# Fitting an antibody to a fibronectin type-III domain

The target was a fibronectin type-III domain-containing protein from Acidobacteriota: MDELTPKQCEAIAQNHAIELRFTKPAGLTLEVWRREGDTTGWELIAATTRQRYVDRPTKPGQYYEYRTRAKKGEAVSDFSPSTVVYGK

The starting binder was an antibody Fv with these heavy-chain and light-chain sequences: VH: DVQLQESGPSLVKPSQTLSLTCSVTGDSIEGFEGSWIRKFPGNRLEYMGYVDYDGKTFYNPSLKSRISITRDTSKNQYYLDLNSVTTEDTATYYCANEDLGYWGQGTLVTVSA VL: DIVLTQSPATLSVTPGNSVSLSCRASQSVDSYLHWYQQKSHESPRLLIKFVSQRLSGIPSRFSGSGSGTDFTLSINSVETEDFGMYFCQQHYTDLWTFGGGTKLEIK

Co-folded model of the target and the binder:
Amino acid sequence: MDELTPKQCEAIAQNHAIELRFTKPAGLTLEVWRREGDTTGWELIAATTRQRYVDRPTKPGQYYEYRTRAKKGEAVSDFSPSTVVYGK
Amino acid sequence: DVQLQESGPSLVKPSQTLSLTCSVTGDSIEGFEGSWIRKFPGNRLEYMGYVDYDGKTFYNPSLKSRISITRDTSKNQYYLDLNSVTTEDTATYYCANEDLGYWGQGTLVTVSA
Amino acid sequence: DIVLTQSPATLSVTPGNSVSLSCRASQSVDSYLHWYQQKSHESPRLLIKFVSQRLSGIPSRFSGSGSGTDFTLSINSVETEDFGMYFCQQHYTDLWTFGGGTKLEIK
Repeated sequence: MDELTPKQCEAIAQNHAIELRFTKPAGLTLEVWRREGDTTGWELIAATTRQRYVDRPTKPGQYYEYRTRAKKGEAVSDFSPSTVVYGK
Repeated sequence: DVQLQESGPSLVKPSQTLSLTCSVTGDSIEGFEGSWIRKFPGNRLEYMGYVDYDGKTFYNPSLKSRISITRDTSKNQYYLDLNSVTTEDTATYYCANEDLGYWGQGTLVTVSA
Repeated sequence: DIVLTQSPATLSVTPGNSVSLSCRASQSVDSYLHWYQQKSHESPRLLIKFVSQRLSGIPSRFSGSGSGTDFTLSINSVETEDFGMYFCQQHYTDLWTFGGGTKLEIK
């Protein structure tokens, strides 16, 4: 319901890195959360106002899953749908 | 393997403009932002500002209109200009990426008559 | 500006002992607090991001904790290569600030 809840990010595997692309209003802060397996806990890895973020280093063949949420002051949105990508 | 390296003069006279270059290898800066940080004598660190991948900037208010941070993606370089320097601008200057996980080696700039 | 106050300014320790370094923020920075190590003649090295997340290659003897305004970097069984300066840094506001640092030195 929250109009600030981000859309699912696009994840593109690169050599030892994963490029994330976001569709969001300019200037809105997104927290980027990652897990390295479907049973591991989620980890906050970045907070950015940009439309892109590059997670590095990443391991070839490793399961990565990303989700985001918007932050505006103390308010946080729900998490976006997650995106699964394997490292390259 | 991303690497950053600062270059520029090591000595600048008061009232002049300090100009530094940060050369990046190992990846294109089109996907990153570039930050400048300085360390004063006595180990105090000051964040100076950044230029992002869209070319937008943020500057530390204490540096106000004296600072300009730019980039040239075709040369894979970031630039720092600091106008009207005084001896209080003597510091080691570092460039770094957006999350400050990759830093250059630093370059000492002394401002002296 | 958010002021980060690190204490103590200097911490003398015998290798093998454990230490804790404090960073206190003048207002809440949520979990947007990071720790750096800087050894003599080197650039700062990011050790821990977002309070507790060690970067790849950082020994497990380093750990971070805290939230809001009070944060701690712990080094369990200090080794000789750990001596140097440690800085906290907040990433909560657009103007990122650093603490004044703690010098970790041999006793």

The site spanned several target strands and the adjoining loops. Light-chain Phe50 lay along the target's Leu44 to Ala47, and light-chain Tyr32 hydrogen-bonded to its Glu31. Heavy-chain Tyr53 rested against the target's Arg50. Residues are numbered sequentially along each chain, without an antibody numbering scheme.

All structures and binding effects described here were predicted by computation, not measured.

## CDR-H1 and the strand around the target's Ala47

Heavy-chain p.Gly31Leu, in CDR-H1, ranked better than the start and became the working design. Glycine had made no lasting contact, whereas leucine brushed the target's Glu19, Arg52, Val54 and Arg56. The antibody shifted, and heavy-chain Tyr50 gained a hydrogen bond to the target's Arg50. The benefit may have come as much from this repositioning as from the added hydrophobic surface.

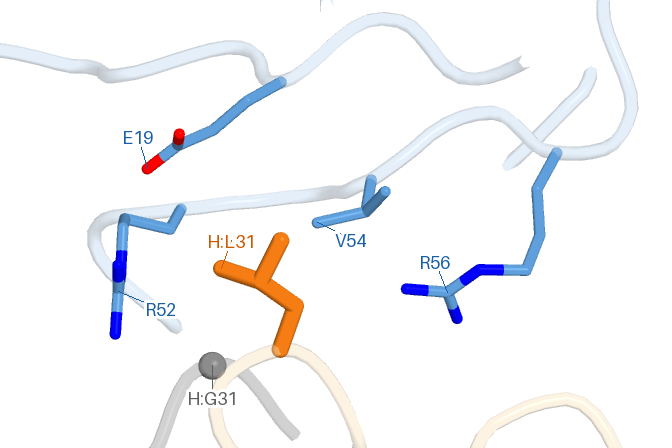
Heavy-chain p.Gly31Leu is shown with the old residue in gray, the new one in orange and the target's Glu19, Arg52, Val54 and Arg56 in blue. The close-ups each come from a single predicted structure, whose polar contacts are dashed; only those that persist from model to model count as bonds in the text.

With light-chain p.Lys49Glu, a framework replacement, predicted affinity fell sharply. The lysine had only grazed the target's Ile45 in the working design, yet the variant could not be placed reliably. One possible reason was repulsion between the new negative charge and the target's Glu43, on the same strand.

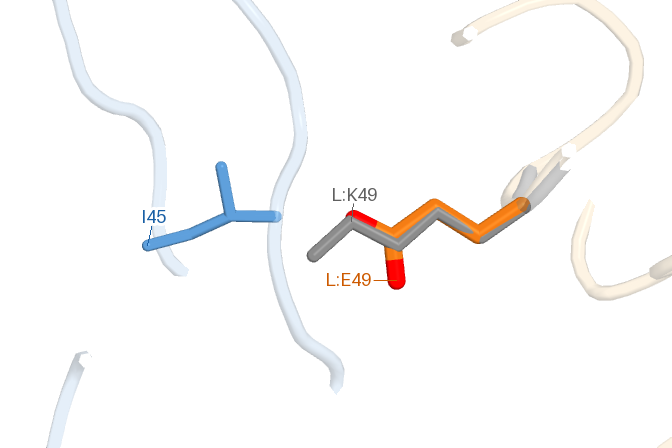
Light-chain p.Lys49Glu is laid onto the earlier pose, beside the target's Ile45.

Light-chain p.His91Gln, in CDR-L3, was predicted to bind more tightly and was kept. Histidine had hardly reached the target's Ala47, but glutamine hydrogen-bonded to its backbone. A flexible amide probably met that backbone more easily than a rigid ring. Heavy-chain Asp99 also gained a hydrogen bond to the target's Tyr53.

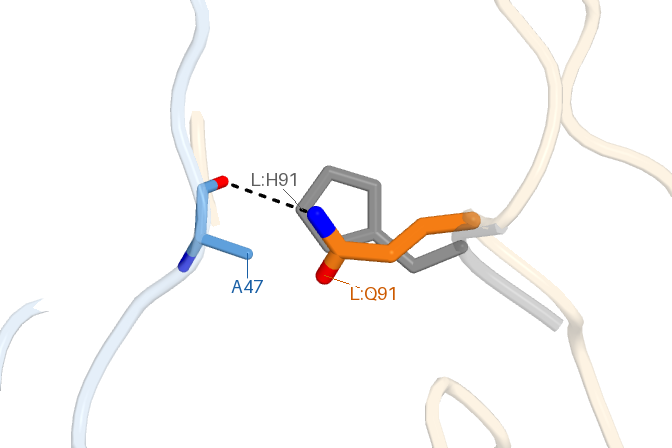
Light-chain p.His91Gln is shown with the target's Ala47.

Heavy-chain p.Leu31Gln/p.Tyr50Trp together with light-chain p.Asp30Asn ranked worse. In the working design, the leucine had settled against the target's Gln14, with its backbone bonded to Arg56; glutamine turned to the target's Arg52 as the pose shifted. Tryptophan, in CDR-H2, still touched the target's Arg50 but lacked tyrosine's hydrogen bond. Asparagine, in CDR-L1, gave up a salt bridge to the target's Lys71. Any of these losses could have mattered.

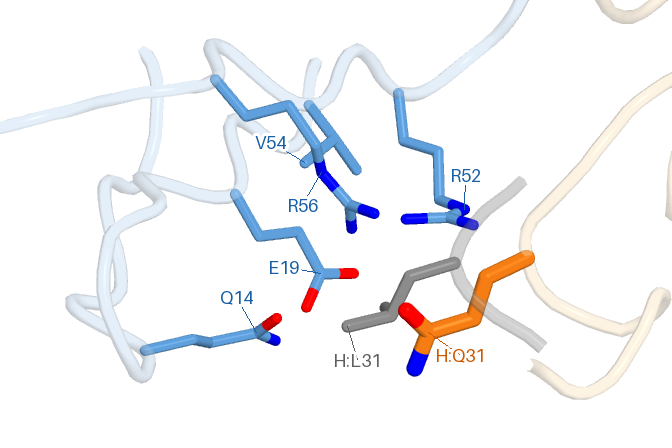
Heavy-chain p.Leu31Gln is shown among the target's Gln14, Glu19, Arg52, Val54 and Arg56.

## CDR-L1 and the target's Glu31 and Lys71

Light-chain p.Tyr32Phe was expected to hurt binding. The ring still lay against the target's Ala47 and also touched its Glu31 and Lys71, but without a hydroxyl it could not hydrogen-bond to Glu31. Heavy-chain Tyr53 and Tyr102 lost contacts too. Nonpolar contact seemed a poor substitute for a donor facing a carboxylate.

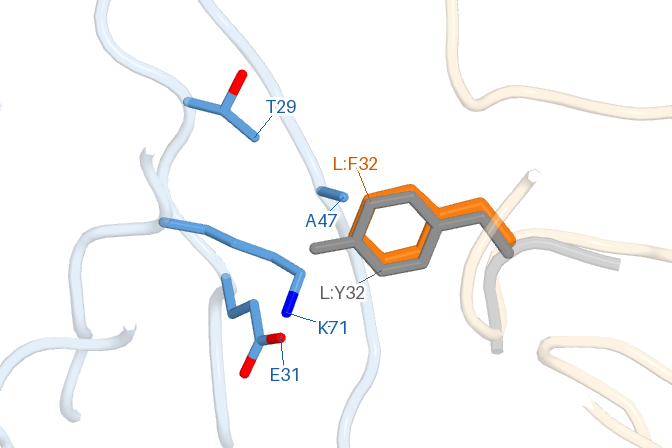
Light-chain p.Tyr32Phe is shown with the target's Thr29, Glu31, Ala47 and Lys71.

Predicted affinity rose with light-chain p.Asp30Thr, which entered the working design. Threonine traded the salt bridge to the target's Lys71 for a hydrogen bond and nestled against both Lys71 and Glu74. Light-chain Ser28 gained a hydrogen bond to that glutamate. With the target's Glu31 also nearby, a small neutral residue plausibly suited this mix of charges better than an acid.

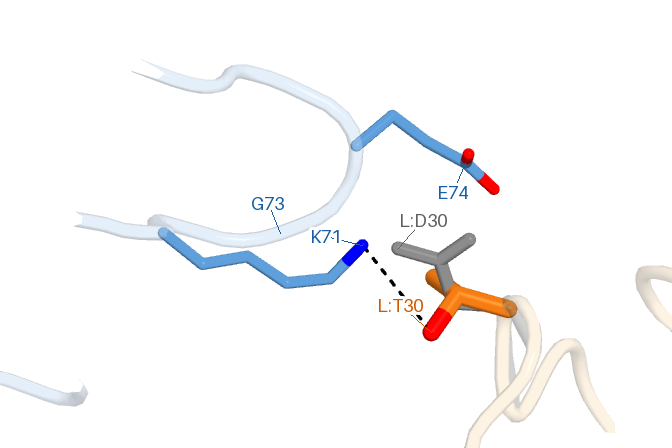
Light-chain p.Asp30Thr is shown with the target's Lys71, Gly73 and Glu74.

## Around the target's arginines and hydrophobic strand

Heavy-chain p.Tyr102Ser with light-chain p.Ser28Val ranked far worse. The tyrosine, in CDR-H3, had leaned on the target's Arg56, and the serine had bonded to its Glu74; neither replacement held a contact. The pose moved, and heavy-chain Leu31 and Phe32 also let go of Arg56. Removing a ring at one end of the interface and a hydroxyl at the other may have loosened both.

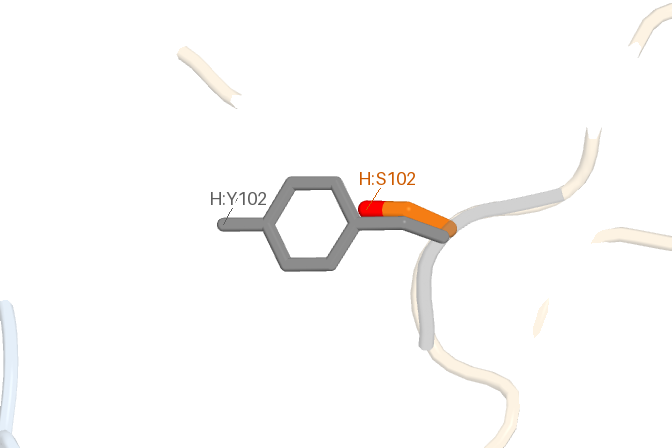
Heavy-chain p.Tyr102Ser is shown with the old binder laid onto the new pose and no target residue near enough to draw.

Heavy-chain p.Leu31Met/p.Glu33Met plus light-chain p.Phe50Met was predicted to bind much more weakly. No dependable pose emerged, so only the former contacts could be examined. The leucine had touched the target's Gln14, the glutamate had paired with its Arg50, and the CDR-L2 phenylalanine had covered its Leu44 to Ala47. Methionine offered neither a charge nor a flat ring, though the blame could not be divided.

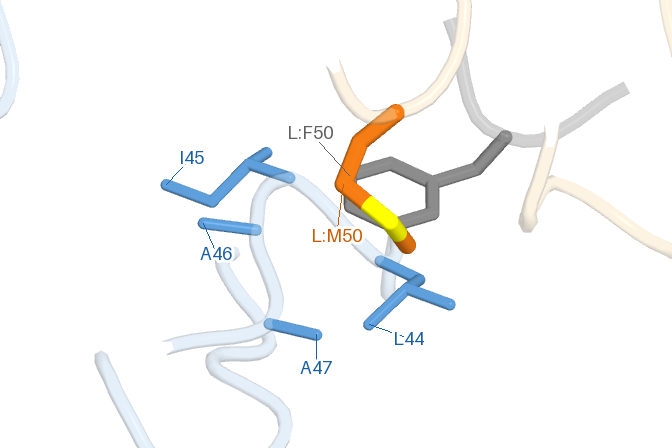
Light-chain p.Phe50Met is shown with the target's Leu44, Ile45, Ala46 and Ala47.

Heavy-chain p.Tyr53Asp/p.Tyr102Gln with light-chain p.Tyr32Arg was expected to hurt greatly. Its placement on the target was also uncertain. Heavy-chain Tyr53 had rested on the target's Arg50 and Arg52 and bonded to the backbone there, while heavy-chain Tyr102 had met its Arg56. Light-chain Tyr32 had touched the target's Glu31, Ala47 and Lys71. Aspartate near arginines and arginine near a glutamate looked complementary, but apparently could not make up for the missing rings.

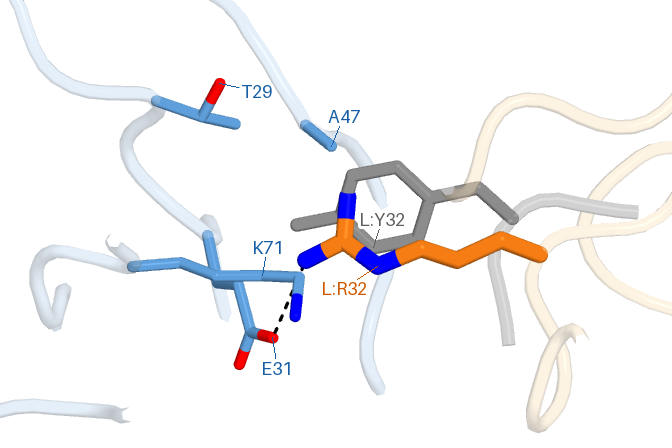
Light-chain p.Tyr32Arg is shown with the target's Thr29, Glu31, Ala47 and Lys71.

Heavy-chain p.Phe32Ile, in CDR-H1, ranked worse. Isoleucine lay against the target's Arg56 as phenylalanine had, so the local contacts did not explain the result. The losses appeared farther away, including the hydrogen bond from light-chain Thr30 to the target's Lys71.

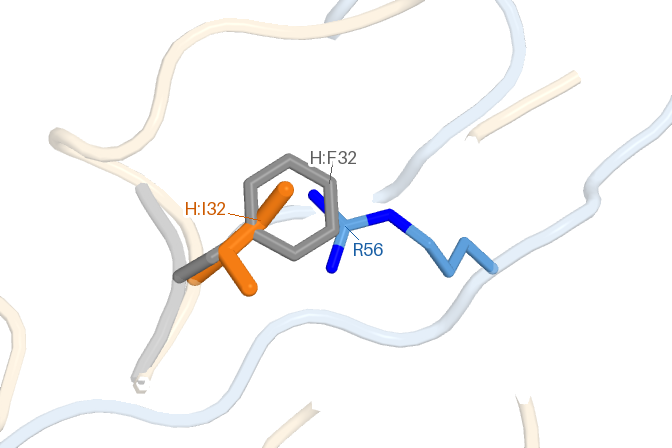
Heavy-chain p.Phe32Ile is shown against the target's Arg56.

## The light-chain loops and the target's Lys71 and Ala47

Light-chain p.Thr30Asp/p.Gln91His/p.Trp96Leu lowered predicted affinity. Aspartate restored the salt bridge to the target's Lys71 but sat near the like charge of its Glu31. Histidine lost the bond to the target's Ala47 backbone, and position 96, in CDR-L3, made no stable contact with either side chain. Undoing two earlier gains could account for the result, leaving the leucine's effect unknown.

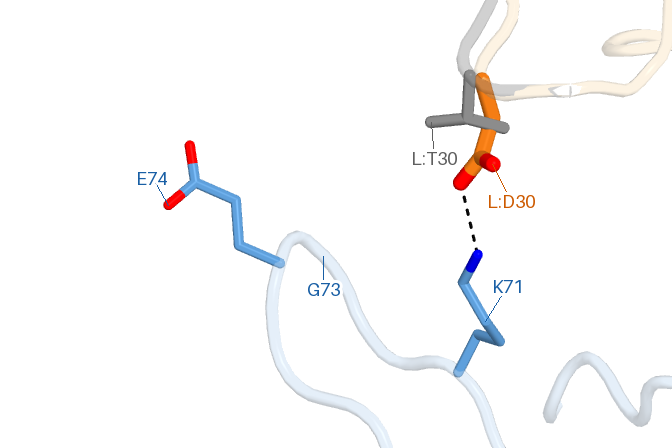
Light-chain p.Thr30Asp is shown with the target's Lys71, Gly73 and Glu74.

## The heavy-chain loops and the target's Arg50

Heavy-chain p.Asp52Gln, in CDR-H2, left predicted affinity about the same and was not kept. Glutamine stayed against the target's Arg50 without the salt bridge, and heavy-chain Tyr50 and Tyr53 each lost a hydrogen bond. The charge seemed dispensable, perhaps because heavy-chain Glu33 could also pair with that arginine.

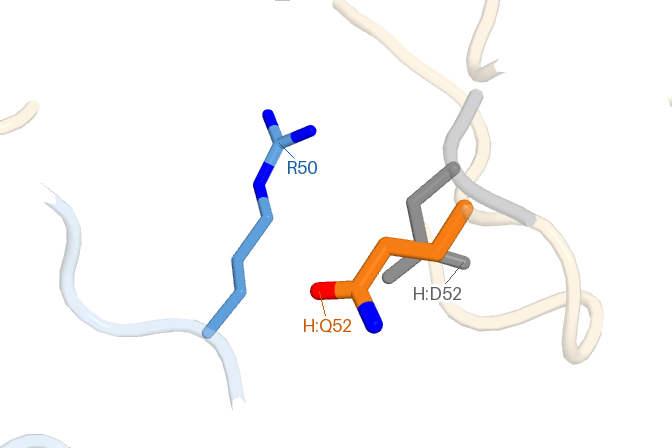
Heavy-chain p.Asp52Gln is shown beside the target's Arg50.

Heavy-chain p.Glu30Trp/p.Phe32Gln ranked much worse. The glutamate had only skimmed the target's Arg52, and tryptophan found no partner. Glutamine sat against the target's Arg50, whereas phenylalanine had met its Arg56. In the shifted pose, heavy-chain Leu31 lost its hold on the target's Gln14 and Arg56, suggesting that CDR-H1 had been displaced.

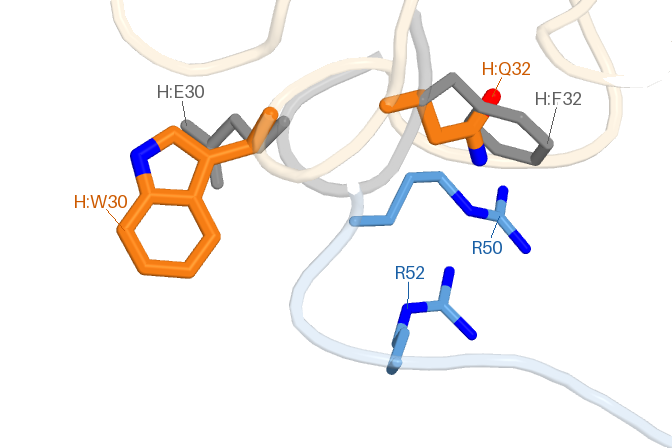
Heavy-chain p.Glu30Trp/p.Phe32Gln is shown near the target's Arg50 and Arg52, with the old binder laid onto the new pose.

Heavy-chain p.Phe32Asn was predicted to bind far more weakly. Asparagine also abandoned the target's Arg56, hydrogen-bonding to its Arg50 instead, and heavy-chain Leu31 lost the same contacts. Because this replacement came alone, it suggested that an amide here was enough to unseat the loop, even while gaining a bond.

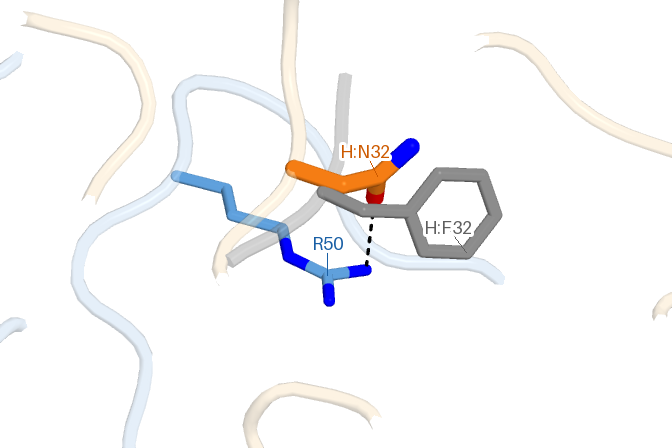
Heavy-chain p.Phe32Asn is shown by the target's Arg50, with the old binder laid onto the new pose.

Predicted affinity dropped steeply with heavy-chain p.Glu30Arg/p.Tyr53Phe/p.Asp99Glu. Arginine made no lasting contact. As the antibody moved, phenylalanine left the target's Arg50 to Arg52 for its Ala26 and Gly27. The longer acid in CDR-H3 lost the hydrogen bond to the target's Tyr53 and merely brushed Ala47. Lost polar bonds and a positive charge near the target's arginines were both plausible causes.

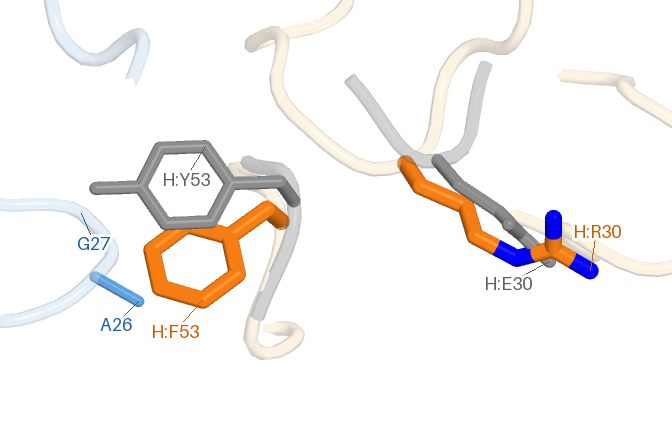
Heavy-chain p.Glu30Arg/p.Tyr53Phe is shown with the target's Ala26 and Gly27, the old binder laid onto the new pose.

## The target's Arg56 and its Lys71 to Glu74 loop

Heavy-chain p.Gly101Gln with light-chain p.Tyr92Glu was expected to help, and both joined the working design. Glutamine, in CDR-H3, just reached the target's Arg56, where glycine had touched nothing. The CDR-L3 tyrosine had grazed the target's Gly73, while glutamate formed a salt bridge with its Lys71. That pairing may have outweighed the loss of light-chain Thr30's bond to Lys71 and heavy-chain Glu98's bridge to Arg56, but neither replacement was tested alone.

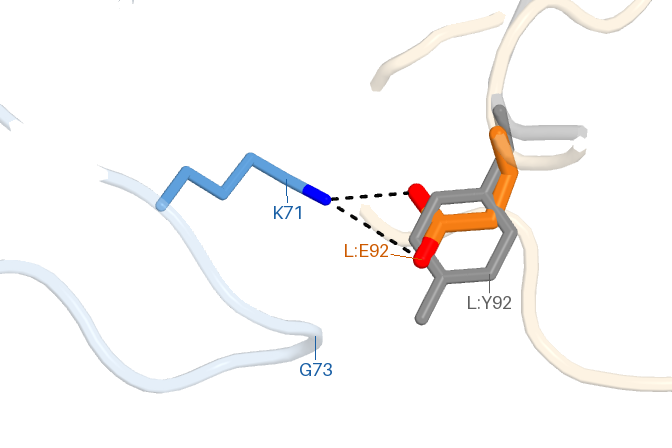
Light-chain p.Tyr92Glu is shown with the target's Lys71 and Gly73.

Heavy-chain p.Phe32Leu ranked worse. Leucine made only glancing contact with the target's Arg56, and the backbone of heavy-chain Leu31 lost its hydrogen bond to that residue. Leucine's shape probably supported the arginine less well than the ring had.

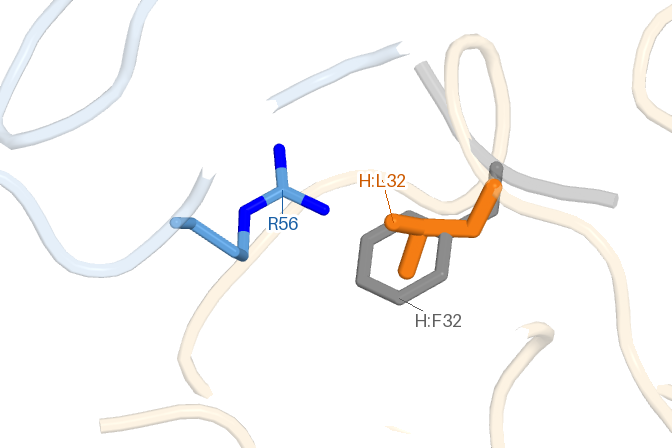
Heavy-chain p.Phe32Leu is shown beside the target's Arg56.

Heavy-chain p.Phe32Ile with light-chain p.Ser28Arg/p.Trp96Leu was predicted to bind more tightly and was adopted. Isoleucine kept the contact with the target's Arg56, which heavy-chain Val2 now touched too. Arginine formed a salt bridge with the target's Glu74, which serine by then scarcely reached. Light-chain position 96 again stayed clear of the target. The new charge pair was an appealing explanation, since isoleucine alone had ranked worse in an earlier background, but no replacement could be credited separately.

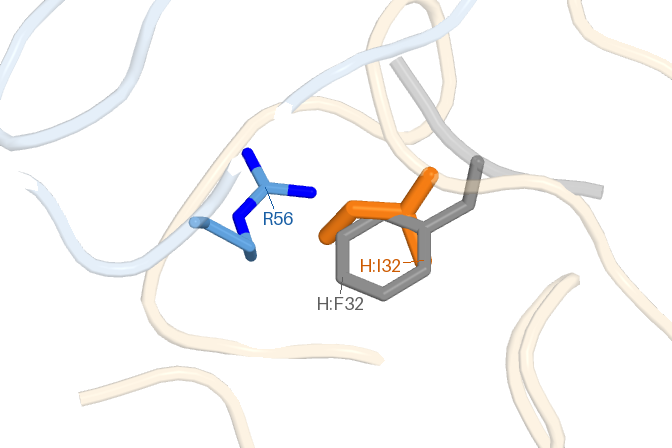
Heavy-chain p.Phe32Ile is shown with the target's Arg56.

## What the target wants from a binder

That last variant was the best overall, ranking far better than the start with a confidently predicted interface. It carried heavy-chain p.Gly31Leu/p.Phe32Ile/p.Gly101Gln and light-chain p.Ser28Arg/p.Asp30Thr/p.His91Gln/p.Tyr92Glu/p.Trp96Leu.

Its sequences were: VH: DVQLQESGPSLVKPSQTLSLTCSVTGDSIELIEGSWIRKFPGNRLEYMGYVDYDGKTFYNPSLKSRISITRDTSKNQYYLDLNSVTTEDTATYYCANEDLQYWGQGTLVTVSA VL: DIVLTQSPATLSVTPGNSVSLSCRASQRVTSYLHWYQQKSHESPRLLIKFVSQRLSGIPSRFSGSGSGTDFTLSINSVETEDFGMYFCQQQETDLLTFGGGTKLEIK

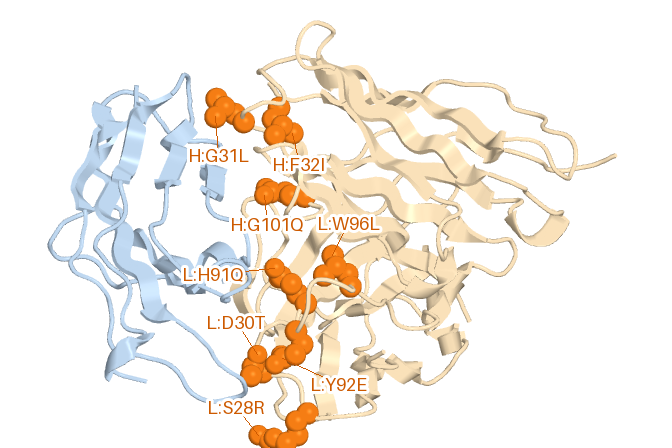
The final complex is shown with the target in pale blue, the binder in pale orange and the side chains that differ from the start as orange spheres.

On the heavy-chain side, the predictions favored meeting the target's arginines with both nonpolar surface and acids. Leucine suited position 31, against the target's Gln14, Glu19 and Val54. Position 32 needed a hydrophobic residue on the target's Arg56: phenylalanine, or isoleucine in the final combination. The best design also kept heavy-chain Tyr53 on the target's Arg52 to Val54, Tyr102 on its Arg56 and Asp99 bonded to its Tyr53. Heavy-chain Glu33 and Glu98 paired with the target's Arg50, Asp54 with its Arg52 and Asp27 with its Arg56.

On the light-chain side, the predictions favored Tyr32 with its hydroxyl on the target's Glu31, Gln91 bonded to its Ala47 backbone, and a small neutral threonine at position 30. Light-chain Phe50 covered the target's hydrophobic Leu44 to Ala47. Light-chain Glu92 and Arg28, each introduced in a combination, matched the opposite charges of the target's Lys71 and Glu74.

The predictions argued against an acid at light-chain position 49 or 30, an amide at heavy-chain position 32, and combinations that stripped aromatic rings from the interface.